# Nanobody mutations against Immunity protein 50

The target was Immunity protein 50 from Thermoactinomycetaceae.

Target sequence: MDYLEMKGLIRSLDYIFDIHFHIDMPYQGLHDPETTPIVDLKGLFLEENRKYEAHIRFIGVGGFYINGFWHGNSPTLDLIDRGEEGWEQRYELDDVEGDIQLYCDKVEVISVKESEILIEKGIIDTKQ

Starting nanobody, numbered sequentially along the chain: QVQLVESGGGLVQPGGSLRLSCAASGFTDPGVAMGWFRQDPGKEREFVAALSFITDRPAYADSVKGRFTISRDNAKNTLYLQMNNPKPEDTAVYYCARATSRGRMDRPEYYDYWGQGTQVTVSS

A model of the two together, with the target as the first chain:
């Protein structure tokens, strides 16, 4: 999935149900602790009356911020390529409401799969 | 400059096959789906097929299911419509379209960019 497709996917997310921060610490000798901060994000969206789960991995994360995120799982996310602006990190994950923020070196879409969760009629929790 | 350029149209016999191509270039906005529509003169555009780029799931009009197949190339800049067992009622101008936001793939309003069209004629 290229950058423009990843941007389209991220902008399509209706809400986030899982965020996992971890540090990848691959062995590289006795005294060379190369570390890579990783954020795994899982979200839901609807397409053609089917629910999908997306798993997106942000690699080389900096400036990671979450605020007020306990039941408001409906952020308005965008993926911004900063690579031509001379920025230290290439990508920015932005939230219009300012509840989620990170910068990273690389973005990977791990999976997009149909969710087993049934669509609840009469309740619509989607982006504007 | 953004472009969608259809090709591969022409005359085909019933029961034969034809493959349409749509080359996409110059886009800098998000890409969520591409589709094929067709139109007879003086009529509204009719949905044929679409491919979601975020789910990789195709959708087909009932009239073409099992006969037509939508796909794209490995470089992801060309959309295909494989037309197997075409019928005289498949005669139309075929248009390629691209969507930048999520919506109903079978609706022309969903698509932000359109090609110029390619004629397909199925002989009777």
């Amino acid at each position: 999935m290229d950058y423009l497709e990843m941007k389209g996917l991220i902008r399509s997310l209706d809400y986030i149900f899982d965020i996992h921060f971890h540090i990848d610490m691959p062995y590289q000798g006795l005294h060379d602790p190369e570390t890579t901060p990783i954020v795994d994000l899982k979200g839901l969206f609807l397409e053609e009356n089917r629910k999908y789960e997306a798993h997106i991995r942000f690699i080389g994360v900096g400036g990671f911020y979450i605020n007020g995120f306990w039941h408001g799982n409906s952020p308005t996310l965008d993926l911004i390529d900063r690579g031509e602006e001379g920025w230290e990190q290439r990508y920015e994950l932005d939230d219009v409401e300012g509840d989620i923020q990170l910068y990273c070196d690389k973005v990977e879409v791990i999976s997009v799969k149909e969710s087993e969760i049934l669509i609840e009629k009469g309740i619509i929790d989607t982006k504007q | 400059q953004v472009q969608l350029v259809e090709s591969g149209g022409g005359l085909v016999q019933p029961g034969g096959s034809l493959r349409l191509s749509c080359a996409a270039s110059g886009f800098t906005d998000p890409g969520v789906a591409m589709g094929w529509f067709r139109q007879d003169p003086g009529k509204e555009r009719e949905f044929v097929a679409a491919l979601s780029f975020i789910t990789d799931r195709p959708a087909y009009a009932d009239s073409v299911k099992g006969r037509f197949t939508i796909s794209r190339d490995n470089a992801k800049n060309t959309l295909y419509l494989q037309m197997n067992n075409p019928k005289p009622e498949d005669t139309a101008v075929y248009y390629c379209a691209r969507a930048t936001s999520r919506g109903r793939m079978d609706r022309p309003e969903y698509y932000d960019y359109w090609g110029q069209g390619t004629q397909v004629t199925v002989s009777s």

Nothing was measured in the lab: the structures were computed, and each effect was judged from a model's prediction of the interface.

## Design 1: Thr28 to Gln

Thr28, in the nanobody's CDR1 loop, only grazed target Leu4. With Gln in its place, the nanobody was predicted to be a much weaker binder than the starting sequence, which remained the working design. No reliable binding pose emerged, and so slight an original contact did not explain the loss.

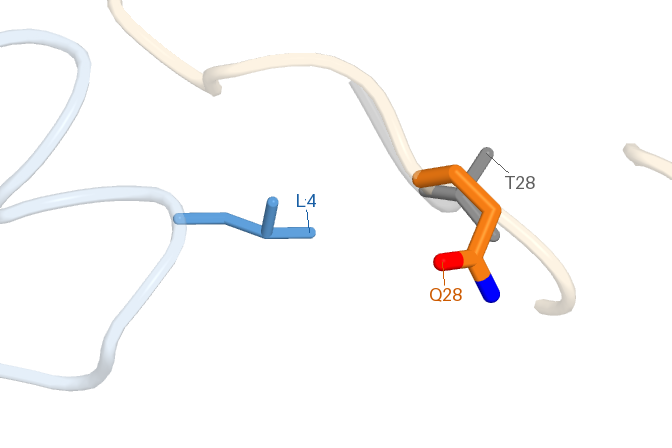
Thr28 to Gln near target Leu4, with the old side chain in gray, the new one in orange and target residues in blue. Dashes in these pictures mark polar contacts in a single prediction; only those that persist from model to model count as bonds in the text.

## Design 2: Arg57 to Asn

Arg57 in CDR2 lay against target Arg50, bringing like charges together. Mutation to Asn was a probable impairment and was not kept. Asn57 hydrogen-bonded to target Tyr52, but the backbone hydrogen bond between nanobody Gly31 and target Leu4 disappeared. That loss may have outweighed any relief of repulsion.

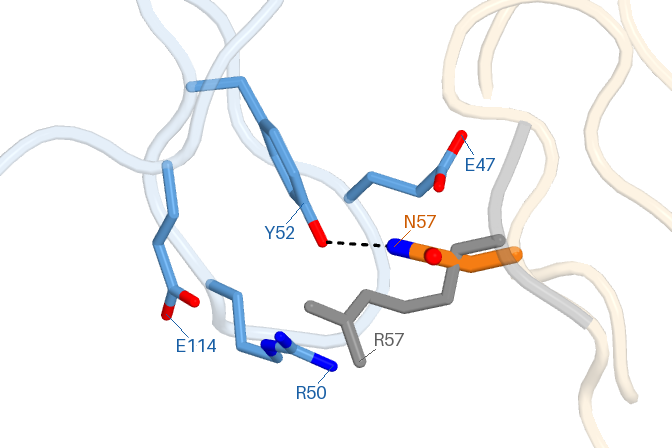
Arg57 to Asn, with target Glu47, Arg50, Tyr52 and Glu114.

## Design 3: Thr55 to Ile and Gly103 to Leu

Thr55 in CDR2 rested on target Phe45 and Tyr52 and hydrogen-bonded to Glu47, while Gly103 in CDR3 brushed target Glu48. With Ile and Leu at these positions, the predicted outlook for binding was strongly negative, and the pair was dropped. The model could not place the nanobody with confidence. Ile removed a hydroxyl and Leu added bulk to a loop, but this design could not separate their effects.

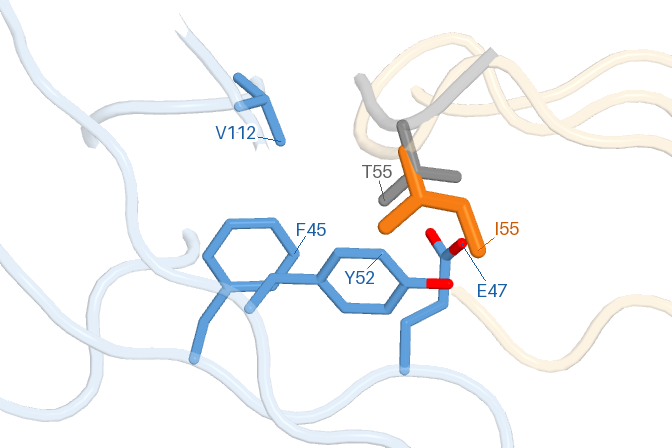
Thr55 to Ile, laid onto the working design's pose, with target Phe45, Glu47, Tyr52 and Val112.

## Design 4: Phe53 to Ile

Phe53 in CDR2 packed against Glu5 in the target's N-terminal helix. Substituting Ile hurt predicted binding, so Phe was retained. Ile53 still touched Glu5, but the backbone bond from nanobody Gly31 to target Leu4 was lost. The aromatic ring may have helped seat the neighboring CDR1 against the helix.

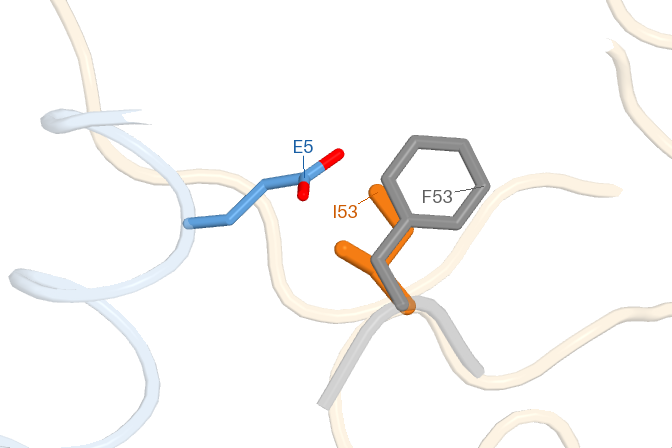
Phe53 to Ile beside target Glu5.

## Design 5: Arg102 to Lys

Arg102 in CDR3 formed a salt bridge with target Asp14 and a hydrogen bond to the backbone of target Ser12. Introducing Lys was predicted to lower binding sharply, and the mutation was discarded. No dependable pose was found. Lys keeps the charge but lacks the flat, multi-donor guanidinium group, so positive charge alone was apparently not what this site required.

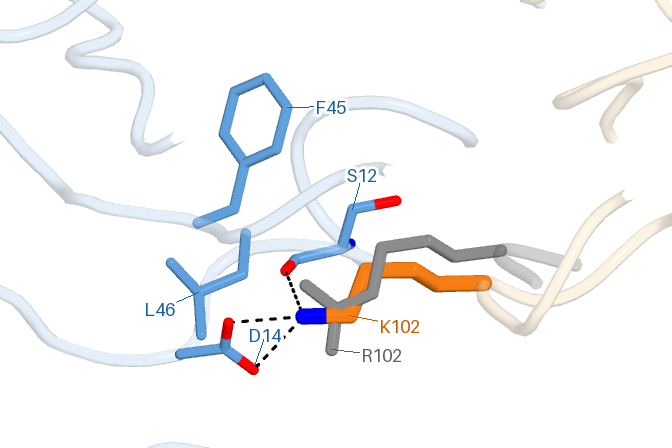
Arg102 to Lys, with target Ser12, Asp14, Phe45 and Leu46.

## Design 6: Arg57 to His

Position 57 in CDR2 still held Arg, pressed against the like-charged target Arg50. The His variant was predicted to bind far more weakly than the working design and was set aside. Its placement on the target was uncertain, leaving no contacts to explain the result. As with Asn, removing the charge did not by itself bring a gain.

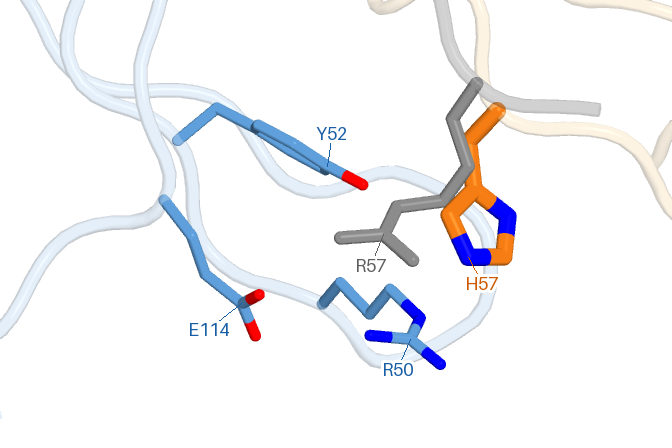
Arg57 to His, with target Arg50, Tyr52 and Glu114.

## Design 7: Ile54 to Val

Ile54 in CDR2 contacted a hydrophobic patch formed by Leu9 of the target's helix and Phe45 of a strand. Shortening it to Val was a probable severe impairment, and Ile stayed. The complex had no well-defined pose. With one carbon fewer, Val may have been too small to span the patch.

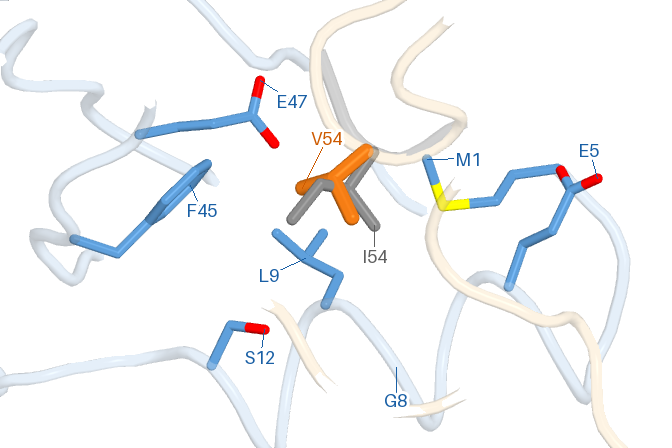
Ile54 to Val, laid onto the working design's pose, with target residues including Leu9 and Phe45.

## Design 8: Thr55 to Ile

Thr55, which met target Phe45, Tyr52 and Glu47, was this time changed to Ile alone. The computed outlook was strongly negative, and the mutation was not adopted. Again no credible pose appeared. Ile shares the branching of Thr but cannot hydrogen-bond to Glu47, so it probably left that carboxylate facing a nonpolar group. This mutation was enough to account for the loss in design 3, leaving the effect of Gly103 to Leu unknown.

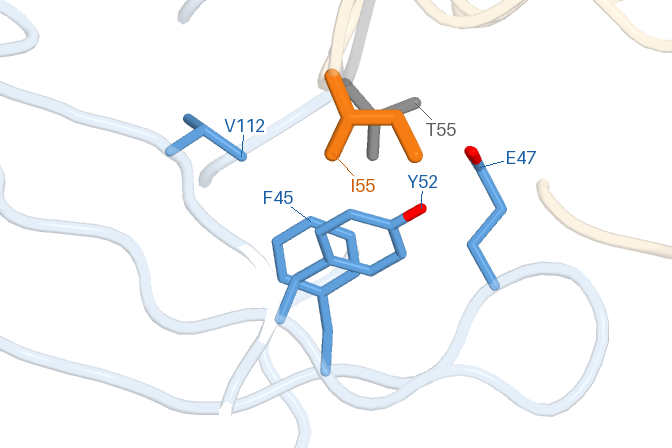
Thr55 to Ile, laid onto the working design's pose, with target Phe45, Glu47, Tyr52 and Val112.

## Design 9: Pro30 to Ser

Pro30 in CDR1 sat against Lys7 and Arg11 on the target's helix. Replacing it with Ser badly hurt predicted binding, and the working design was unchanged. The model settled on no convincing pose. A polar hydroxyl may have been a poor match for the aliphatic stems of these two side chains.

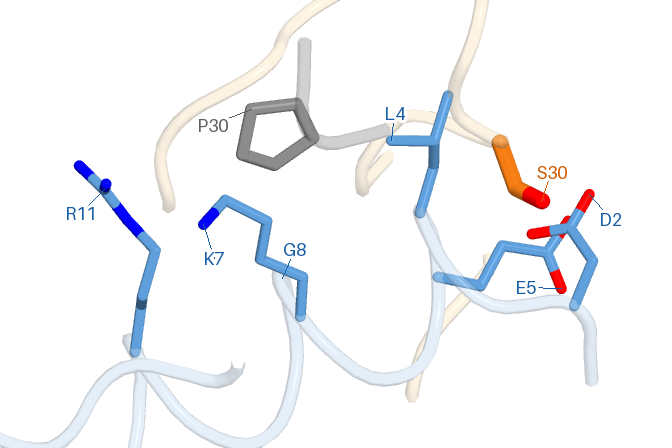
Pro30 to Ser, laid onto the working design's pose, with target residues including Lys7 and Arg11.

## Design 10: Phe53 to Val

Phe53, the CDR2 residue lying over target Glu5, was mutated to Val. This was expected to lower binding and was not carried forward. Like Ile, Val kept contact with Glu5 while the backbone bond between nanobody Gly31 and target Leu4 was lost. The repeated pattern suggested that smaller, branched side chains could not supply the ring's support.

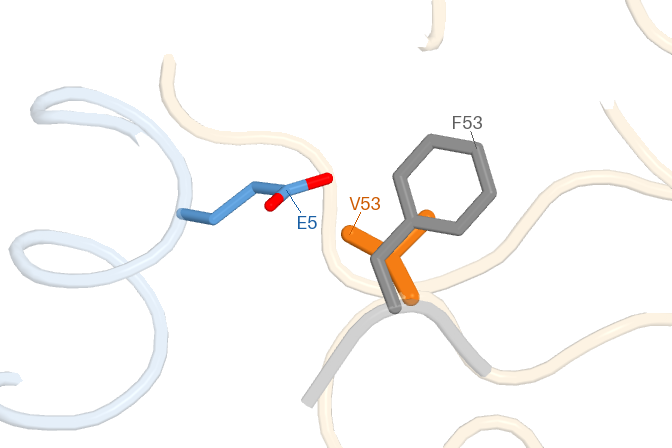
Phe53 to Val beside target Glu5.

## Design 11: Arg102 to Ser

Arg102, the CDR3 partner of target Asp14 and the Ser12 backbone, was mutated to Ser. The variant was predicted to bind about as well as the working design, which kept its Arg. Ser102 made only glancing contact with target Ser12 and Leu46, and nanobody Asp106 came near the like-charged target Glu48. The salt bridge therefore appeared dispensable, and the contacts did not reveal why Ser was tolerated when Lys was not.

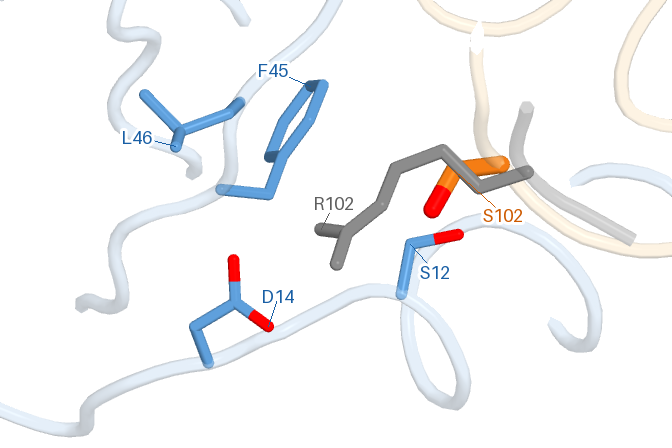
Arg102 to Ser, with target Ser12, Asp14, Phe45 and Leu46.

## Design 12: Pro30 to Ala and Arg57 to Thr

Pro30 in CDR1 touched target Lys7 and Arg11, and Arg57 in CDR2 adjoined target Arg50. Changing them to Ala and Thr was a probable improvement, and this variant became the working design. Ala30 preserved both helix contacts with a small nonpolar side chain, while Thr57 lightly touched target Glu47 and Tyr52 and no longer met Arg50. Relief of repulsion may have contributed, although Asn and His had offered that without benefit. Neither mutation was tested alone, so the gain belonged to the pair.

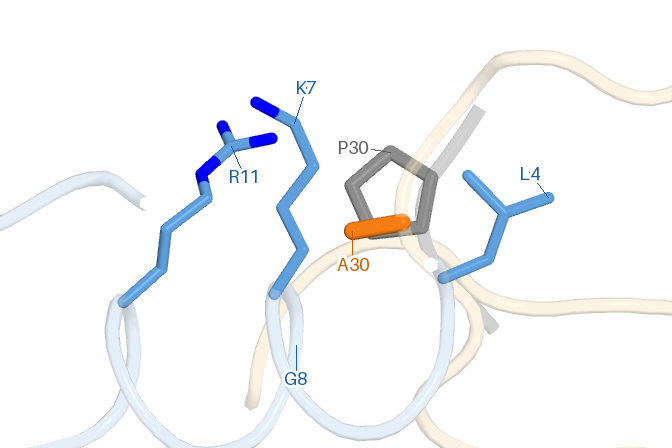
Pro30 to Ala, with target Leu4, Lys7, Gly8 and Arg11.

## Design 13: Asp29 to Glu and Ile54 to Val

In the new working design, Asp29 in CDR1 skimmed target Leu4, and Ile54 in CDR2 covered target Leu9 and Phe45. With Glu and Val substituted, the predicted outlook was strongly negative, and neither was kept. No trustworthy pose was obtained. Val54 had been damaging alone in design 7 and could have explained this loss, so the effect of Glu29 remained unresolved.

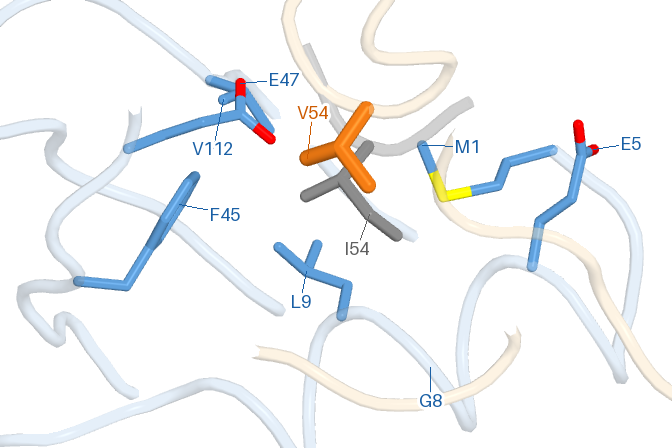
Ile54 to Val, with target residues including Leu9 and Phe45.

## Design 14: Ile54 to Leu

Ile54, still on target Leu9 and Phe45, was exchanged for its isomer Leu. The mutation helped predicted binding and joined the working design. Leu54 contacted the same residues, while neighboring Thr55 lost some packing against target Glu47. Leu branches farther from the backbone and may have filled the patch better, consistent with the poor showing of the shorter Val.

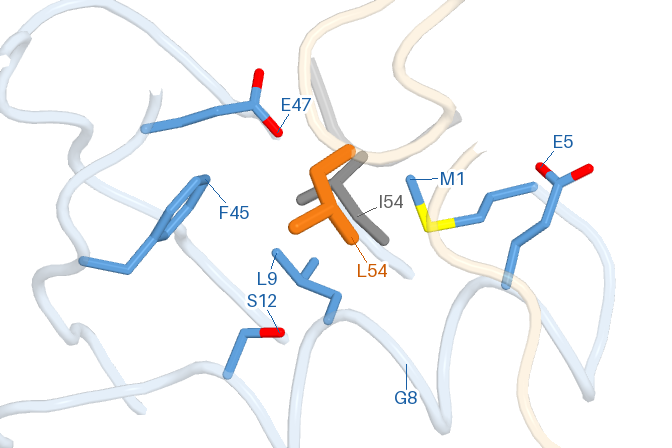
Ile54 to Leu, with target residues including Leu9 and Phe45.

## Design 15: Gly31 to Leu

Gly31 in CDR1 formed a backbone-to-backbone hydrogen bond with target Leu4. Introducing Leu was predicted to raise binding, and it was carried forward. Leu31 preserved that bond and added side-chain packing against target Leu4 and Glu5, probably burying nonpolar surface that Gly had left exposed.

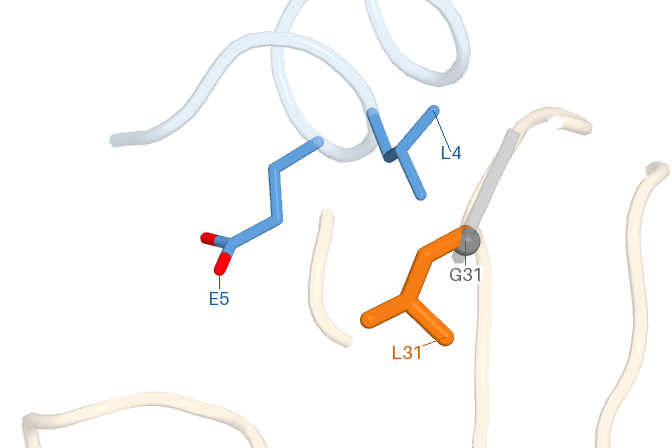
Gly31 to Leu, with target Leu4 and Glu5.

## The final design and what the target favored

Design 15 was the best overall, carrying Pro30 to Ala, Gly31 to Leu, Ile54 to Leu and Arg57 to Thr. It was predicted to bind far better than the starting nanobody, with a confidently modelled interface.

Final sequence: QVQLVESGGGLVQPGGSLRLSCAASGFTDALVAMGWFRQDPGKEREFVAALSFLTDTPAYADSVKGRFTISRDNAKNTLYLQMNNPKPEDTAVYYCARATSRGRMDRPEYYDYWGQGTQVTVSS

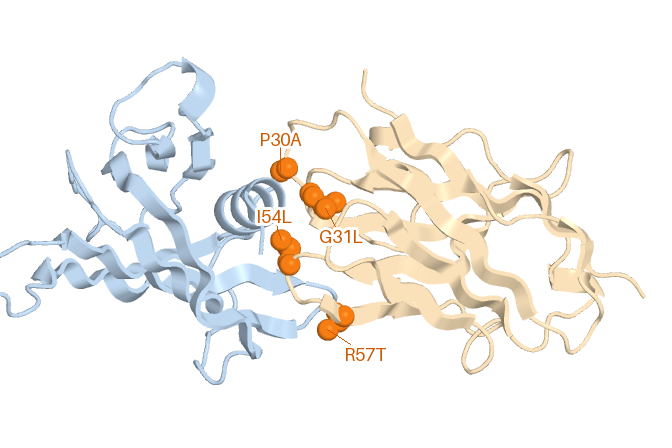
The final complex, with the target in pale blue, the nanobody in pale orange and the mutated side chains as orange spheres.

Along the target's helix, the predictions favored a small nonpolar nanobody residue at position 30 against Lys7 and Arg11, Leu31 with its backbone bond to Leu4, and aromatic Phe53 over Glu5. Toward the strands, they favored Leu54 on target Leu9 and Phe45, and Thr55 with its hydroxyl available to Glu47. Thr57 was favored only as tested, alongside Ala30.

Nanobody Arg102 paired with target Asp14, though Ser served about equally well. The final model also held salt bridges from nanobody Asp29 to target Arg11 and from framework Arg72 to target Glu5. Nanobody Val32, Ser52 and Met105 contacted target Gly8, Glu47 and Glu48, respectively. None of these five nanobody positions was tested alone.

The predictions argued against Gln28, Ser30, Ile or Val at 53, Val54, Ile55, Asn or His at 57, and Lys102. Several of these were conservative mutations, so the target appeared to favor exact side-chain shape and well-placed hydrogen bonds over general chemical similarity.